# Nanobody design against a ParE-like toxin

The target is a ParE-like toxin domain-containing protein from Vibrionaceae.

Target sequence: MGKHLSIKIGNLPRTFKKSLSGMPPEIAKKARNITQQIASGTPTGEFEAKRLTINRKVLSFKIGSRYRMLMAETPNGIEPWMCCSHEDYNKIYMRISTS

Starting nanobody, numbered sequentially along the chain: DVQLVESGGGLVQPGGSLRLSCAASGFTFSIESVGWFRQAPGKEREFIGAIRWNGGITFYAISEKGRFTISRDNSKNTLYLQMNSLRPEDTAVYYCAKGDDPPSDDPSDVDYWGQGTLVTVSS

Predicted structure:
């Protein structure tokens, strides 16, 4: 899975940046590190990314046992979307349309 | 200049349905994320949902999922909101919005707002 991010790290989506400011620093650092590695060409499979069953254009990454990061796939690659707790992930999951 | 012009608002009975349209101009509609917010009297604007330019990802407020459907027609530069099972609590001014991609439910992330269309749900 050799997909590249569709944006440069310096221009991350506002939603993603806001979500990181609400995370423990170690979780935010791990999320940024994964994002940087993917942007540099590391396949998403190296991080055991899973496509959501309800919408395969959304990828979920486990970060530790209690957090997730979501990325959204576009024709030009993938973009980071948000980082959230596992509890918040369940609510966010219900907000995403099926496809 | 970016313009978003909503239409289709009006008076509807509880339990009824209504489809809103948003005509977009002044930007490349086919590559942007667009969405809907609403504002009831005396309340802050609240998110309804947004749809990405590439299709396939629509993100809803959890309270509205199942009753409301957002769609877009890129050939007509038009965003739609189909509202079903309307309730008096849905009475509000409905706004089209162009904002962040991937979508955000925060009004502070909206770059451009339409002028709004009023929906009144009352018997």
């Amino acid at each position: 899975m050799g997909k590249h991010l569709s944006i440069k790290i310096g221009n991350l989506p506002r939603t993603f940046k806001k979500s990181l400011s609400g995370m423990p620093p170690e979780i935010a650092k791990k999320a940024r590190n994964i994002t940087q590695q993917i942007a540099s060409g590391t396949p998403t499979g190296e991080f055991e990314a899973k496509r959501l069953t309800i919408n395969r254009k959304v990828l979920s990454f486990k970060i530790g046992s209690r957090y997730r990061m979501l990325m959204a796939e576009t024709p030009n690659g993938i973009e980071p979307w948000m980082c959230c707790s596992h509890e918040d992930y369940n609510k966010i999951y219900m907000r995403i349309s099926t496809s | 200049d970016v313009q978003l012009v909503e239409s289709g608002g009006g008076l509807v009975q509880p339990g009824g349905s209504l489809r809103l349209s948003c005509a977009a101009s002044g930007f490349t509609f086919s590559i942007e994320s667009v969405g809907w917010f609403r504002q009831a009297p005396g309340k802050e604007r609240e998110f309804i949902g947004a749809i990405r330019w590439n299709g396939g990802i629509t993100f809803y407020a959890i309270s509205e999922k199942g009753r409301f459907t957002i769609s877009r027609d890129n050939s007509k530069n038009t965003l739609y909101l189909q509202m079903n099972s309307l309730r008096p609590e849905d009475t509000a001014v409905y706004y089209c919005a162009k904002g962040d991609d991937p979508p955000s439910d925060d009004p502070s992330d909206v770059d451009y707002w339409g002028q709004g269309t009023l929906v009144t749900v009352s018997s």

All structures here are modeled, so every effect on binding is a prediction and not a measurement.

## CDR3 and target Arg14

The mutant D100T+D111E ranks worse than its parent, the starting design. Both CDR3 aspartates form salt bridges with target Arg14, and Asp100 also hydrogen-bonds to the target backbone at Arg14 and Thr15. Threonine removes one charge and glutamate lengthens the other side chain, but the mutant cannot be placed reliably, and the two effects are inseparable.

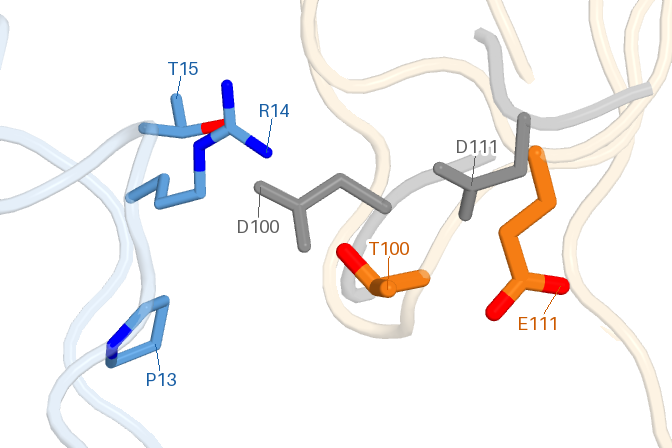
D100T+D111E beside target Pro13, Arg14 and Thr15, with old side chains gray, new ones orange and target residues blue. Throughout, dashed lines are the polar contacts of just the one model drawn; a bond that most other predictions lack is treated as absent in the text.

## CDR2 and the target's strands

R52H lowers predicted affinity. In the parent, Arg52 pairs with target Glu79. Histidine is shorter and mostly neutral, though the modeled complex is too uncertain to show what it does instead.

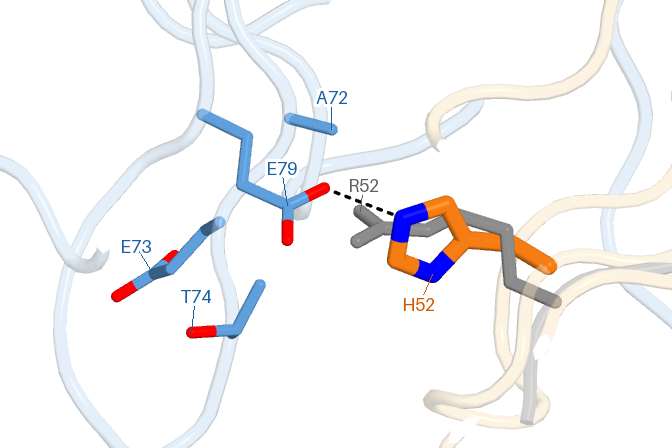
R52H near target Ala72, Thr74 and Glu79.

G55E ranks far worse. Binder Gly55 has no stable contact to lose, and the mutant has no dependable binding geometry. The loop may need glycine's backbone freedom, or an acid may be unwelcome near target Glu73.

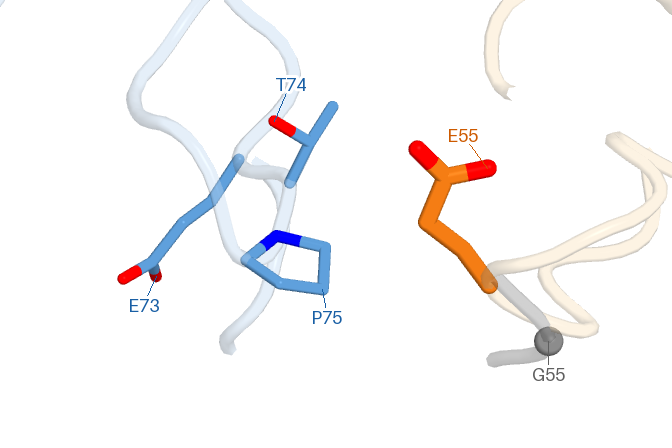
G55E laid onto the parent's pose, by target Glu73, Thr74 and Pro75.

R52F outperforms the parent in silico and is carried forward. Position 52 trades its salt bridge with target Glu79 for packing against target Ala72 and Trp81, while binder Ile57 and Pro103 lose contacts with that tryptophan. A nonpolar ring seems to suit this strand surface better than either arginine or the more polar histidine.

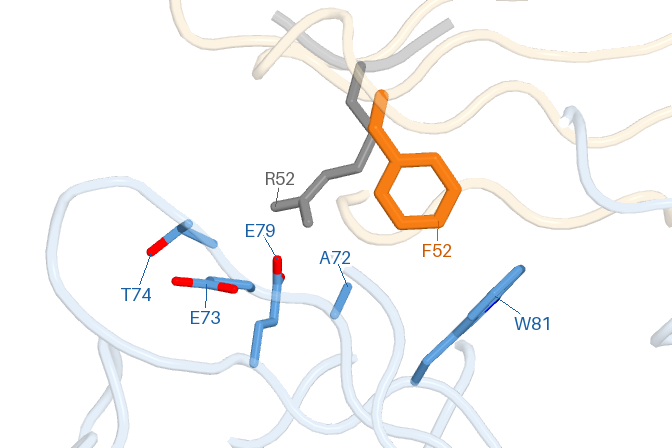
R52F with target Ala72, Glu79 and Trp81.

F29S+G56S ranks better and becomes the parent. Position 29, in CDR1, makes no lasting target contact before or after, and position 56 keeps its backbone hydrogen bond to target Asn55. Binder Ile57 shifts its packing from target Lys57 to Trp81, binder Pro102 gains contact with target Thr15, and binder Asn54 loses a hydrogen bond to the backbone of target Glu73. These shifts single out neither mutation.

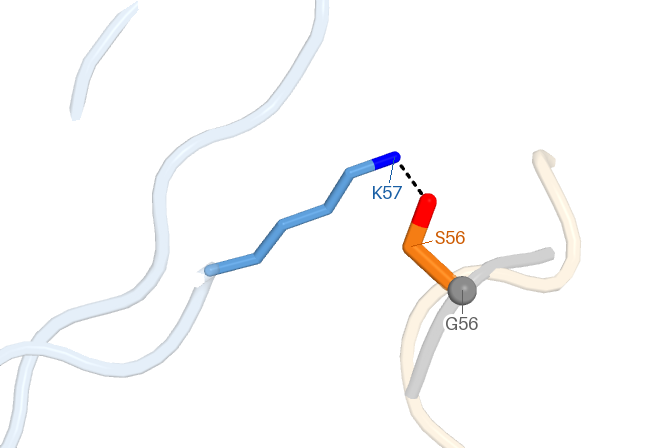
G56S next to target Lys57.

Reverting with S56G leaves predicted affinity about the same, so the parent keeps Ser56. The backbone bond to target Asn55 persists, and binder Ile57 again meets target Lys57. The serine looks dispensable, which points to F29S for the preceding gain, although no contact explains how.

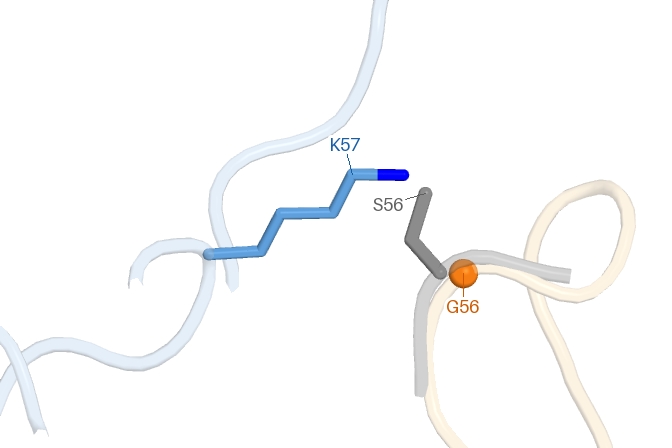
S56G next to target Lys57.

## CDR2 and CDR3 around target Thr15, Asn55 and Trp81

D101S+P103T underperforms in silico. The parent's Asp101 and Pro103 only graze the target, whereas Ser101 hydrogen-bonds to and packs against target Thr15, and Thr103 rests on target Trp81. Between them, however, binder Pro102 loses its packing with target Pro13 and its backbone bond to Thr15, and framework Ile62 leaves target Met94. The new contacts may come at the cost of a loop shape that proline helps to hold.

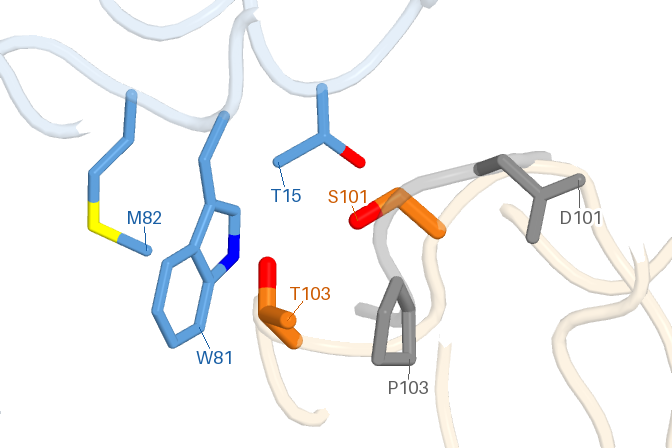
D101S+P103T near target Thr15, Trp81 and Met82, with the old binder laid onto the new pose.

Predicted affinity is much lower with S56K. The backbone bond to target Asn55 disappears, and the lysine merely brushes target Asn55 and Ser99. Since glycine and serine both serve here, a long, positive side chain near target Lys57 is a plausible cause.

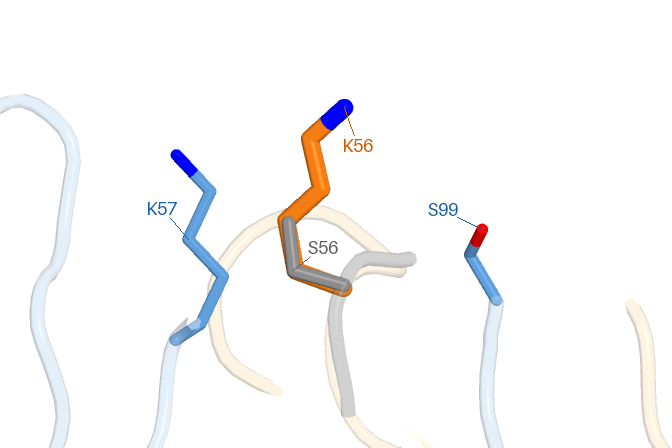
S56K with target Lys57 and Ser99.

F52L+D105G ranks far worse. In this parent, Phe52 touches target Ala72 only lightly, and Asp105 forms a salt bridge with target Arg95. The mutant removes both the ring and the charge and yields no trustworthy complex, so either loss could be responsible.

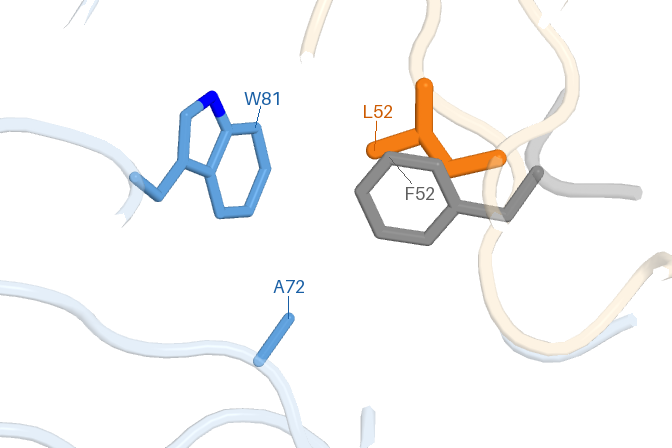
F52L beside target Ala72 and Trp81.

## CDR3 from target Arg14 to Trp81

P102R+D111Q ranks level with the parent and is not kept. Binder Pro102 lies against target Pro13, Thr15, Glu79 and Trp81, of which arginine retains only Pro13. Binder positions 100 and 111 both lose their salt bridges to target Arg14. In possible compensation, binder Asp109 pairs with that arginine and binder Pro103 settles against target Trp81.

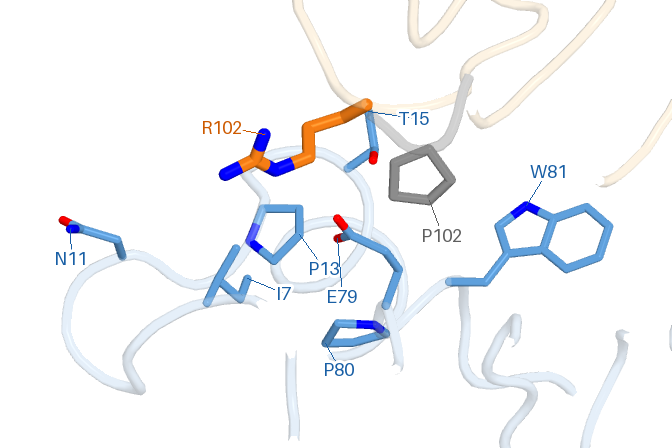
P102R among target Pro13, Thr15, Glu79 and Trp81.

D111T alone gives much lower predicted affinity. Its salt bridge to target Arg14 goes, as do binder Asp100's bond to the Arg14 backbone and binder Ile62's packing with target Met94. Binder Asp109 again takes up Arg14. The previous mutant loses the same bridge without a net penalty, so the contacts do not fully explain this drop. Threonine's branched side chain may disturb the base of the loop.

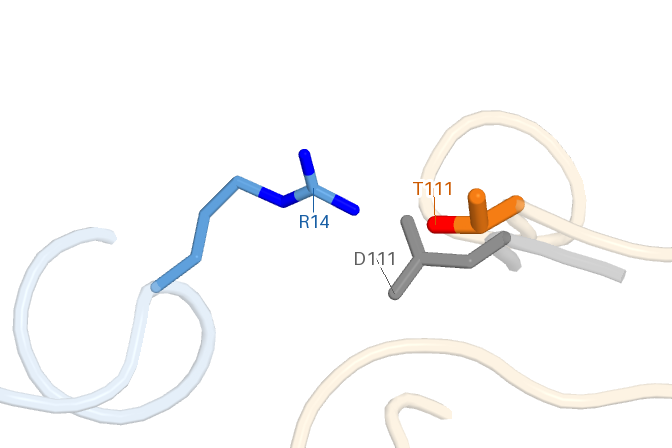
D111T facing target Arg14.

S56Q+P102W ranks worse. Gln56 preserves the backbone bond to target Asn55. Trp102 still packs against target Glu79 and Trp81 but gives up proline's contacts with target Pro13 and Thr15. Both mutations add bulk, and either may fit poorly.

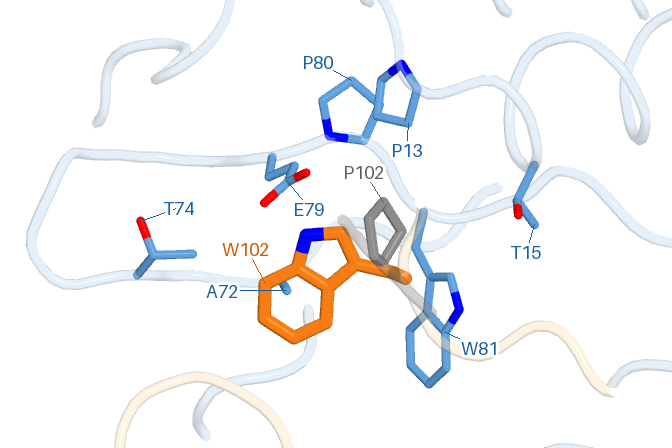
P102W among target Pro13, Thr15, Glu79 and Trp81.

## The target's Trp81–Ile96 patch and Arg14

F59W underperforms the parent in silico. Phe59, in CDR2, nestles against target Trp81, Ile92, Arg95 and Ile96, and the larger ring exchanges Ile92 for Met82. Binder Pro103 gains contacts with target Trp81, while binder Asp100 loses its hydrogen bond and salt bridge to target Arg14. The patch appears to fit phenylalanine's shape better.

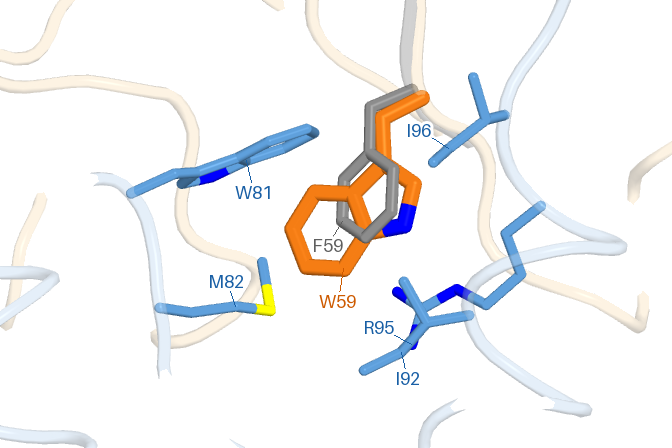
F59W with target Trp81, Met82, Ile92, Arg95 and Ile96.

With F59D, predicted affinity falls sharply. No reliable pose emerges to show what replaces the phenylalanine's packing. A short, charged side chain probably cannot cover this largely nonpolar patch, even with target Arg95 nearby.

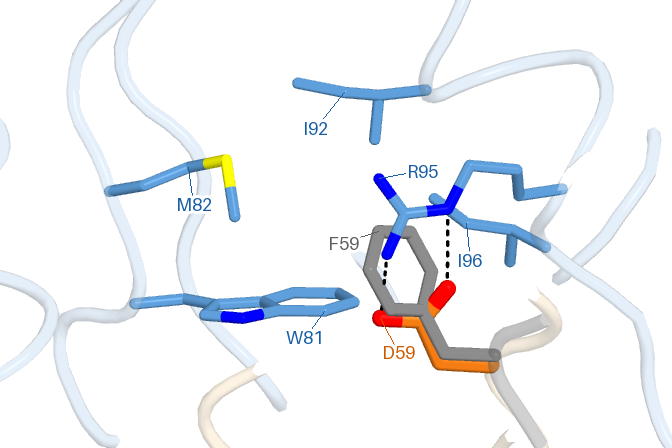
F59D with target Trp81, Ile92, Arg95 and Ile96.

G99S ranks far better and becomes the parent. Binder residue 99 only skims target Arg14 as either glycine or serine, but its neighbors rearrange. Binder Asp101 takes over from Asp100 in bonding to the Arg14 backbone and also packs against target Pro13, while Asp100 loses its salt bridge. In CDR2, Ile57 regains target Lys57 and Ser56 releases target Asn55. The benefit is probably indirect, with serine favoring a CDR3 shape that presents Asp101.

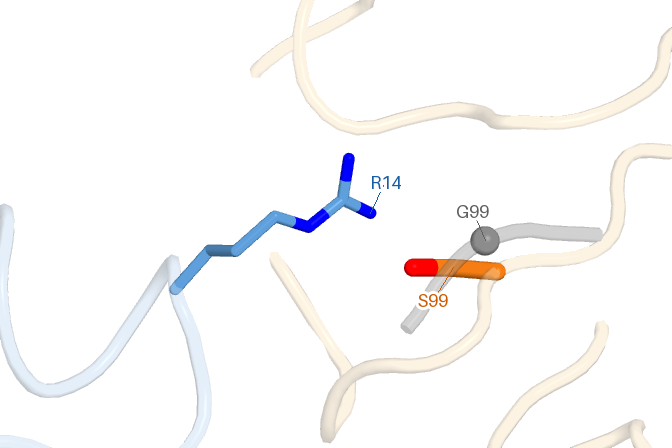
G99S near target Arg14.

F59Q ranks far worse than this new parent. Glutamine makes only glancing contact with target Trp81 and Arg95 and loses target Ile92 and Ile96. A neutral polar residue thus fares poorly too, suggesting that this site depends on nonpolar packing.

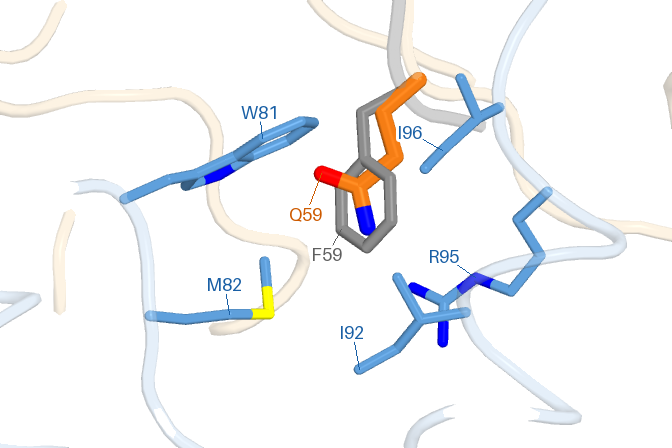
F59Q with target Trp81, Ile92, Arg95 and Ile96.

## The whole interface

The best design carries F29S+R52F+G56S+G99S. It ranks far better than the start, and its interface is modeled with confidence.

Best design: DVQLVESGGGLVQPGGSLRLSCAASGFTSSIESVGWFRQAPGKEREFIGAIFWNGSITFYAISEKGRFTISRDNSKNTLYLQMNSLRPEDTAVYYCAKSDDPPSDDPSDVDYWGQGTLVTVSS

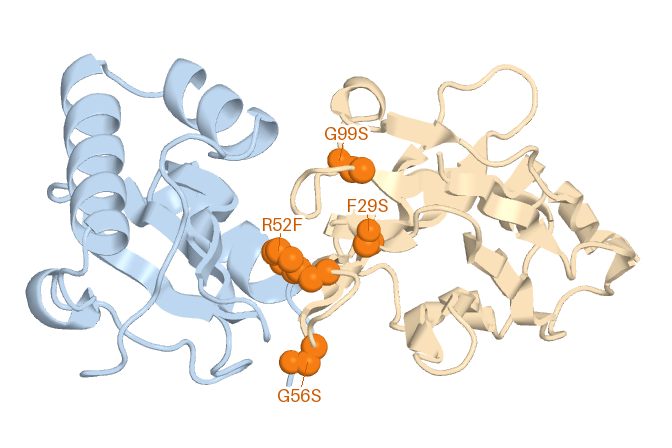
The final complex, with the target pale blue, the binder pale orange and side chains that differ from the start as orange spheres.

The predictions favor a nonpolar core around target Trp81, built from binder Phe52, Ile57, Phe59, Pro102 and Pro103. Phenylalanine is the best residue tried at both 52 and 59. Alongside this core, binder Thr58 and Tyr60 form backbone hydrogen bonds with target Ser97 and Arg95, respectively.

They also favor an acidic CDR3 facing the target's basic residues: binder Asp101 and Asp111 pair with Arg14, Asp106 and Asp109 with Lys18, and Asp105 with Arg95. Serine at binder position 99 appears to support this arrangement, while glycine suits 55 and either glycine or serine suits 56.

In the binder, the models argue against histidine at 52, glutamate at 55, lysine at 56, threonine at 111, and a polar or larger side chain at 59. Added contacts alone do not ensure higher predicted affinity, particularly when they displace existing ones.